# Side chains at the interface of a minibinder and a DUF86 protein

The target was a DUF86 domain-containing protein from the Patescibacteria group.

Target sequence: MAIDLKIIKRKILLIERDLKKLKKIYVVSYKDYIKNSDLGDLAERNLERIIGRLIDINYHILSQEKEIMPNDYYSSFIDMGKQGYLADNLAESMANSAGLRNRLAHEYDEIDDKKVYEAIGRTIKEVPKYLATVLAKVDKRAKQNRLV

Starting binder sequence: EPERFLDFLIDRGNYEVLAAMVAFSVRRRGLDPSVFFEFDGDDYSGVKFDDDDLEFVKELLLAVMEDDLEEFLAEFEEEFGDDYEDVIDEFFDQ

Every structure and binding outcome described here was predicted by computation, and none was measured.

## Binder helix 3 and the loops before it

The first candidate made the mutation L60V in the starting design, which served as the initial baseline. L60, in binder helix 3, rested against target A132. The variant was predicted to lose affinity and was dropped. It could not be placed reliably on the target, so its contacts were unknown. Valine is shorter than leucine and less comfortable in a helix, and it may have failed to reach the small alanine.

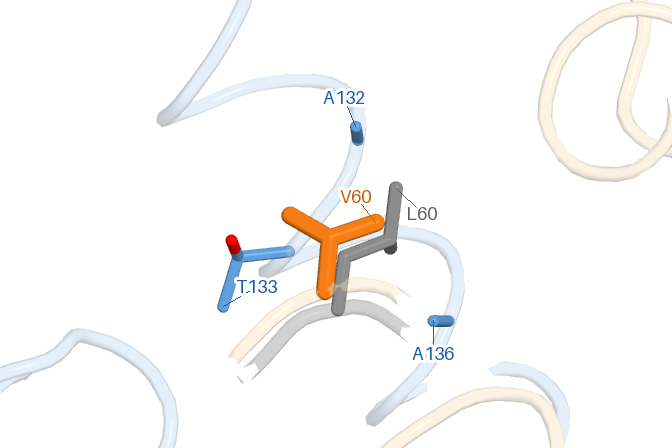
L60V, with the old side chain in gray, the new one in orange, and target A132, T133 and A136 in blue. The close-ups each come from a single predicted structure, whose polar contacts are dashed; the discussion ignores those that don't recur across predictions.

D53Q/E59W changed two acidic residues in the same helix. D53 formed salt bridges with target K125 and K129, while E59 only grazed target A87. Set against the baseline, the pair came out worse in predicted binding. No dependable model of the complex emerged. Losing a charge beside the lysines or adding a bulky tryptophan could each have been responsible.

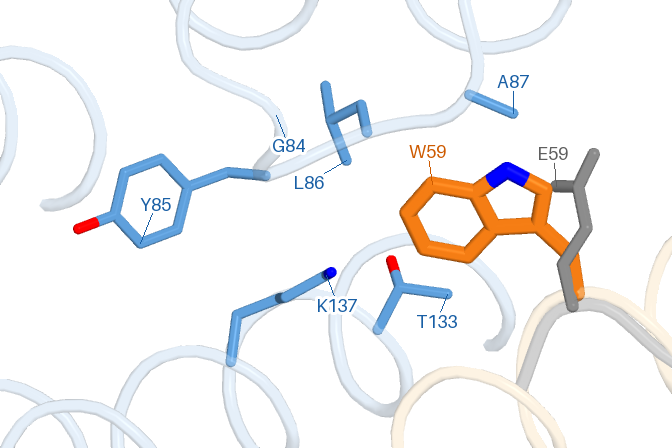
E59W, shown with target G84 through A87, T133 and K137.

E38D/F56L altered binder loop residue E38, which had a salt bridge to target K23, and F56 in helix 3, which lay against target K129 and A132. Together the mutations were expected to lower affinity. The binding arrangement was too uncertain to interpret. Both side chains became smaller, so lost reach was a plausible cause at either site.

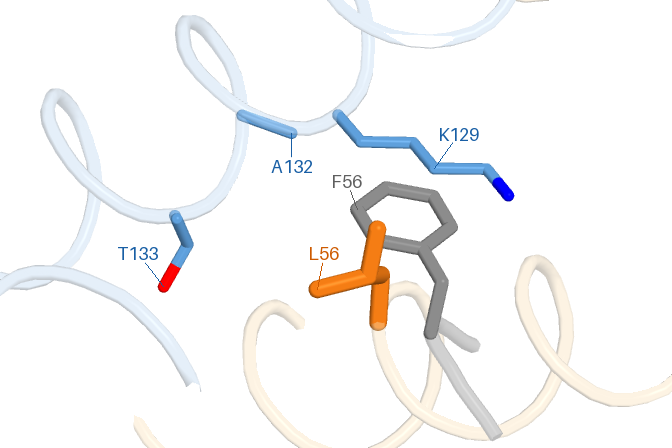
F56L, shown with target K129, A132 and T133.

In G30M/E55Y, the binder's loop glycine had brushed target E16, and E55 in helix 3 had hydrogen-bonded to target N89. The computed verdict was far worse binding, and the starting design remained the baseline. The variant had no trustworthy placement on the target. Glycine permits backbone turns that methionine disfavors, and tyrosine needs more room than glutamate, but neither mutation was tested alone.

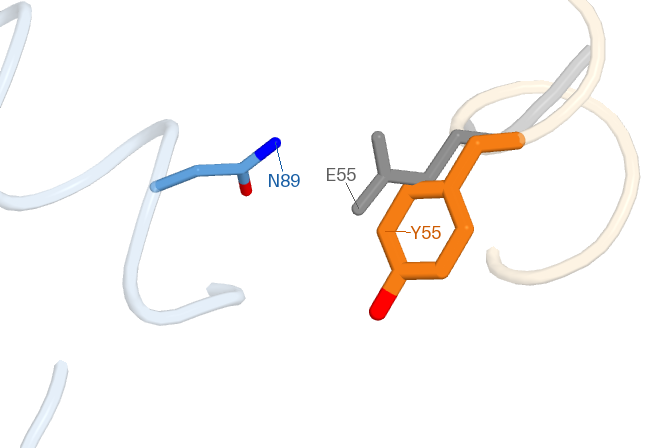
E55Y beside target N89, with the variant laid onto the earlier design's pose.

## The end of binder helix 2

R29F/V35S paired a mutation in helix 2 with one in the following loop. R29 lay along target L135 and A136 and formed a salt bridge with target D139, while V35 touched target K20 and P128. Introduced into the baseline, the pair produced a predicted gain in binding, and both mutations were carried forward.

F29 kept the contacts with L135 and A136 without the salt bridge. S35 stayed against P128 and hydrogen-bonded to target K23. Elsewhere, binder D52 gained a hydrogen bond to target N89, and binder E59 and A63 engaged target K137. Binder D32 and S34 lost their polar links to target E16, K20 and K23. A nonpolar residue at position 29 may have suited the leucine and alanine opposite, although the credit could not be divided between the mutations.

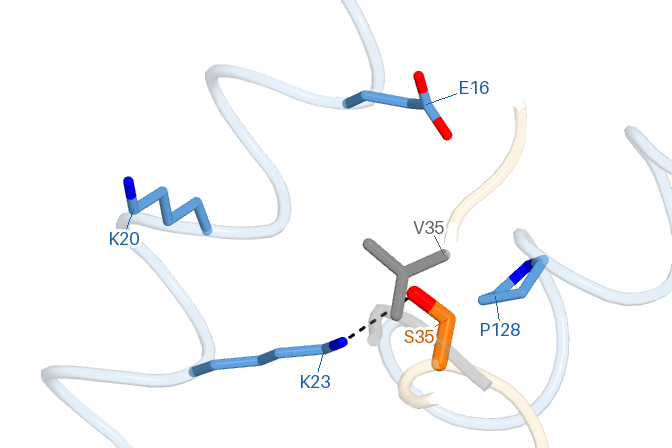
V35S, shown with target E16, K20, K23 and P128.

F29L then replaced the ring that sat against target L135 and A136. The variant's modelled grip was tighter than before, and it became the baseline. L29 held both contacts and also reached target A132. Because this mutation came alone, it suggested that a branched aliphatic side chain fitted this nonpolar patch better than a flat, larger ring.

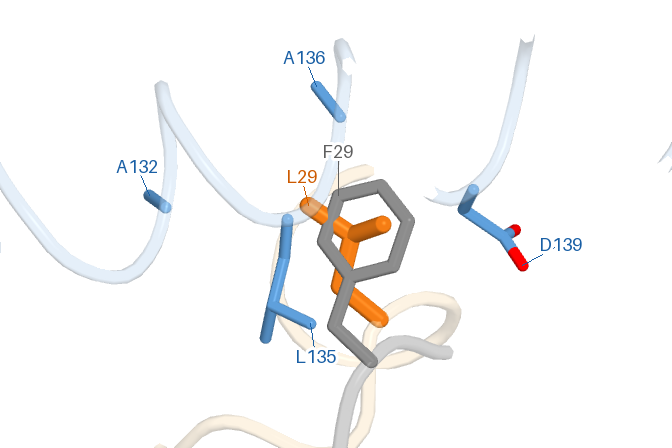
F29L, shown with target A132, L135, A136 and D139.

## Acidic residues in and around binder helix 3

E59Q/E78D neutralized one binder glutamate and shortened another. E59 now touched target A87 and formed a salt bridge with target K137, whereas E78, in helix 4, had no lasting contact with the target. The variant was predicted to keep about the same affinity and was not adopted.

Q59 lay against target L86 and A87 and hydrogen-bonded to the A87 backbone, while D78 stayed out of the interface. Binder F56 picked up target T133, and binder E66 paired with target K143. These additions may have offset the lost salt bridge.

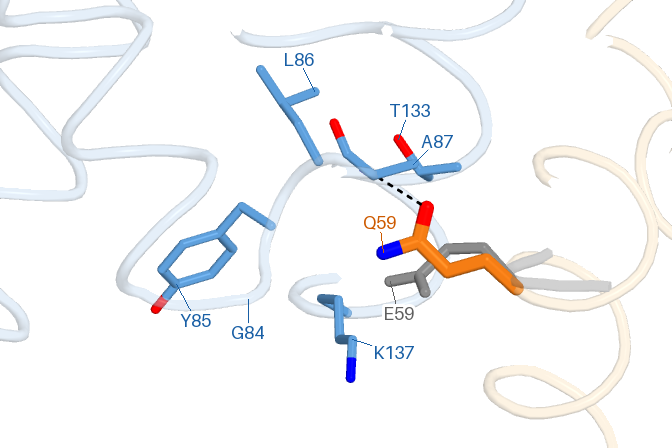
E59Q, shown with target G84 through A87, T133 and K137.

D50A removed a carboxylate that paired with target K125 from the loop before helix 3. Compared with the baseline, its computed binding was worse, so D50 stayed. Alanine made no persistent target contact. Along the binder helix, E55 lost its packing against target N89, F56 lost target A132, and E59 lost its salt bridge to target K137. The aspartate probably helped hold that whole stretch in position.

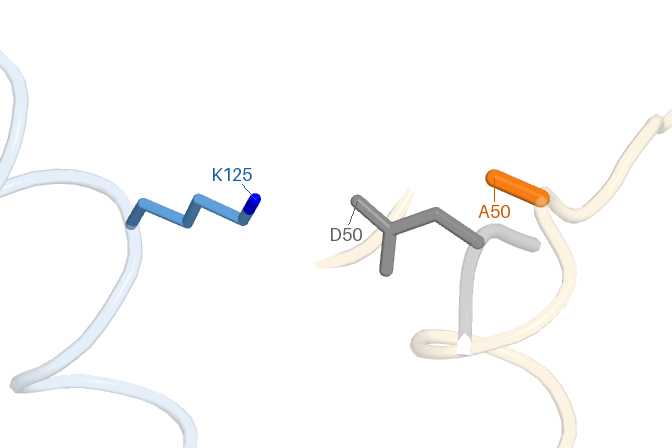
D50A, shown with target K125.

D52E lengthened a helix 3 residue that hydrogen-bonded to target N89. This mutation was expected to leave affinity essentially intact, and the baseline was unchanged. E52 only skimmed target N89, K125 and K129. The hydrogen bond seemed to matter little, at least while a negative charge remained near the lysines.

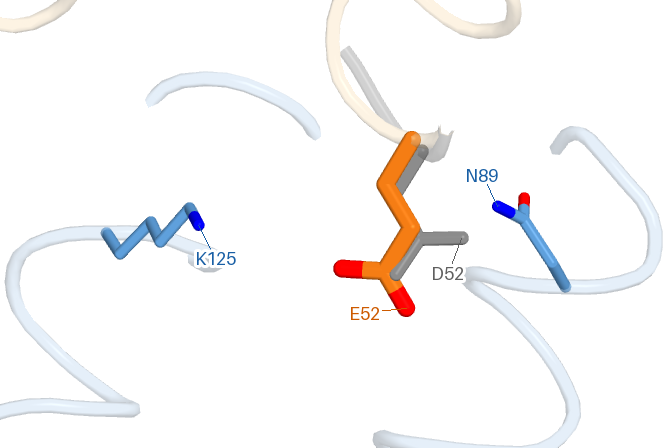
D52E, shown with target N89 and K125.

D53E/L60G returned to two helix 3 positions. In this baseline, D53 had a salt bridge to target K129, and L60 still met target A132. The prediction was far worse binding, and the pair was set aside.

The binder shifted on the target, leaving E53 and G60 in only faint contact with target K6 and L13, respectively. Binder L29 lost target A132, S35 lost its hydrogen bond to target K23, and D50 lost its salt bridge to target K125. Glycine removes side-chain packing and tends to destabilize helices, which would agree with the L60V result, but D53E may also have contributed.

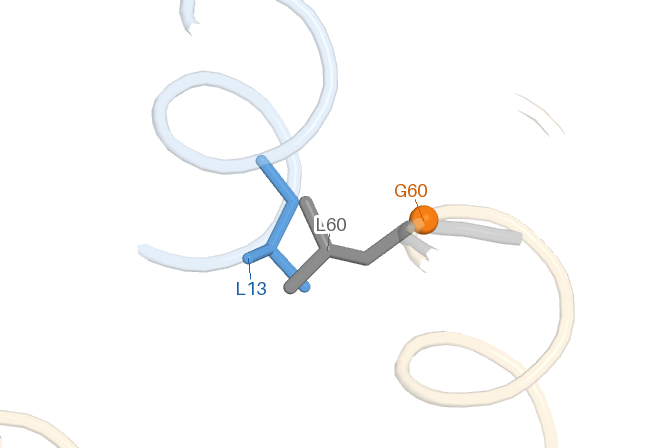
L60G near target L13, with the old binder laid onto the new pose.

## The loop after binder helix 2, and position 55

S35L/E55M exchanged two polar binder residues for nonpolar ones. S35 hydrogen-bonded to target K23 and touched target P128, while E55 lay against target A87 and N89 and hydrogen-bonded to the latter. Added to the baseline, the mutations brought a gain in modelled binding, and both were kept.

L35 spread across target E16, L19, K20 and P128, and M55 rested on N89. Binder D32 recovered its backbone hydrogen bond to E16 and its packing and salt bridge with K20. Meanwhile, binder E59 and A63 let go of target K137, and E59 eased away from A87. Leucine plausibly suited a surface made of leucine, proline and the carbon stems of charged residues, though this candidate alone could not separate its effect from that of M55.

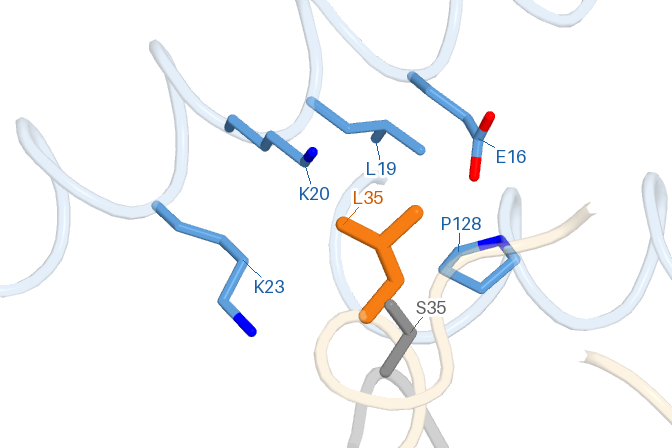
S35L, shown with target E16, L19, K20, K23 and P128.

L31I/F80Y changed loop residue L31, which nestled against target L131, A132 and L135, and F80 in helix 4, which had no stable target contact. The predicted hold on the target was looser than before, and neither mutation was retained. I31 touched the same residues, Y80 remained outside the interface, and binder A63 gained contact with target K137. The contacts did not explain the loss, which might have come from isoleucine's different branching or from an effect of Y80 on the binder's fold.

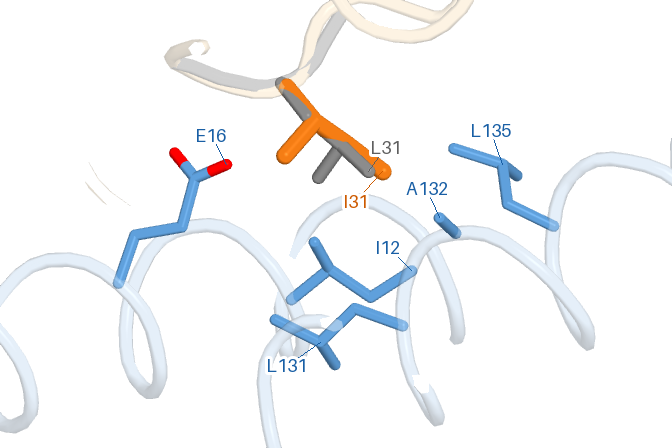
L31I, shown with target I12, E16, L131, A132 and L135.

M55E/E59Q revisited helix 3, where M55 leaned on target N89 and E59 scarcely reached target A87. The variant was predicted to roughly match the affinity of the baseline, which stayed in place. E55 hydrogen-bonded to N89, and Q59 remained marginal. Since E59Q had also appeared in an earlier neutral pair, position 55 seemed to accept either glutamate or methionine. That pointed indirectly to L35 as the main source of the S35L/E55M gain.

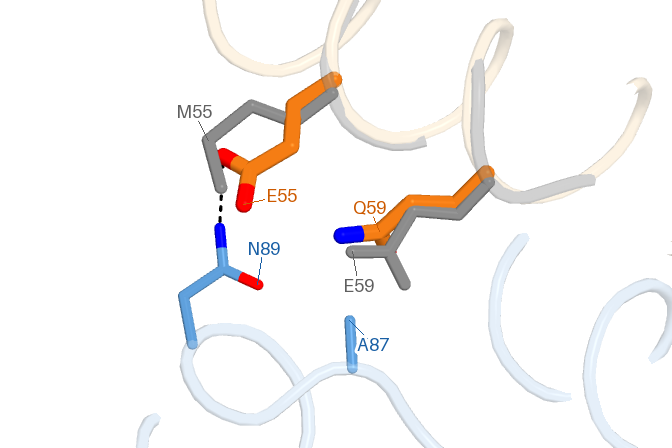
M55E/E59Q, shown with target A87 and N89.

L31P altered only the binder leucine that met target L131, A132 and L135. Against the baseline, its computed binding came out far worse, and leucine was kept. P31 retained contact with L135 alone. Proline's compact ring probably could not cover the nonpolar patch, and its restricted backbone may have strained the loop.

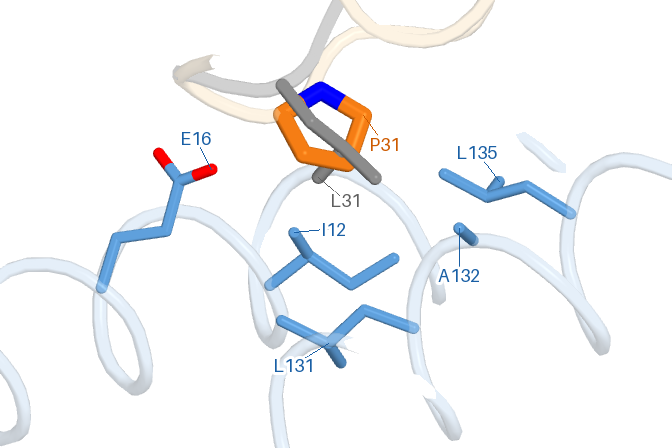
L31P, shown with target I12, E16, L131, A132 and L135.

L35H put histidine where the binder's leucine spanned target E16, L19, K20 and P128. The mutation was expected to reduce affinity and was not carried forward. H35 kept E16 and P128 and hydrogen-bonded to target K23, but it gave up L19 and K20. Binder D32 also lost its packing and salt bridge with K20, while binder A63 gained target K137. As with serine at this position, a hydrogen bond to K23 apparently did not make up for leucine's broader packing.

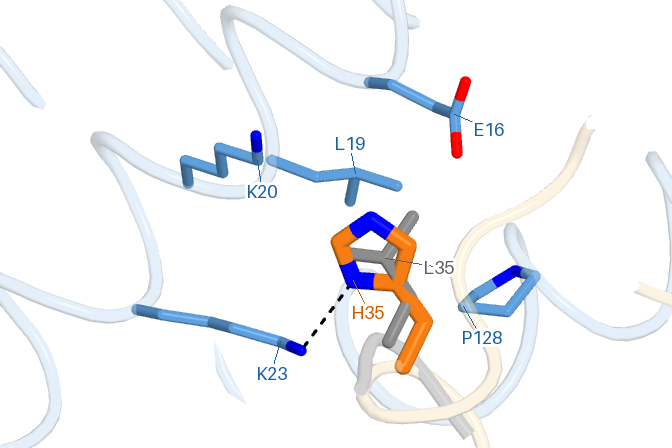
L35H, shown with target E16, L19, K20, K23 and P128.

## The interface as a whole

The best design overall was the S35L/E55M candidate, which differed from the start by R29L/V35L/E55M. Its predicted binding was far better than that of the starting design, and its interface was modelled with confidence.

Final binder sequence: EPERFLDFLIDRGNYEVLAAMVAFSVRRLGLDPSLFFEFDGDDYSGVKFDDDDLMFVKELLLAVMEDDLEEFLAEFEEEFGDDYEDVIDEFFDQ

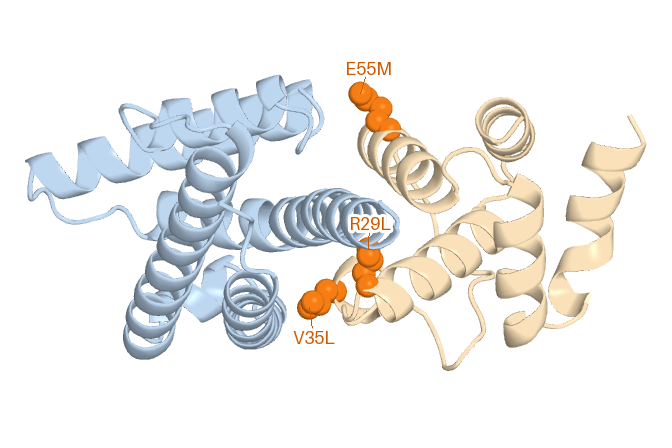
The whole final complex, with the target in pale blue, the binder in pale orange, and the side chains that differ from the start as orange spheres.

The predictions favored leucine at binder positions 29, 31 and 60, over the nonpolar target patch formed by L131, A132, L135 and A136. They also favored leucine at position 35, reaching from target L19 and K20 to P128. Binder F36 and F56 added packing around target A132, although neither was tested alone.

Around that center, the favored design set acidic binder residues against target lysines: D32 against K20, E38 against K23, D50 against K125, and D53 against K125 and K129. The evidence was most direct for D50. Binder positions 52, 55 and 59 appeared more forgiving, accepting aspartate or glutamate, glutamate or methionine, and glutamate or glutamine, respectively.

The predictions argued against shortening binder L60, replacing D50 with alanine, or placing proline at position 31 or histidine at position 35. Bulky replacements at 30, 55 and 59, and changes at 38, 53 and 56, lost ground only in pairs, so the case against each was less certain. Overall, they favored a binder that covered the target's nonpolar surface with well-fitting leucines and kept carboxylates beside the surrounding lysines.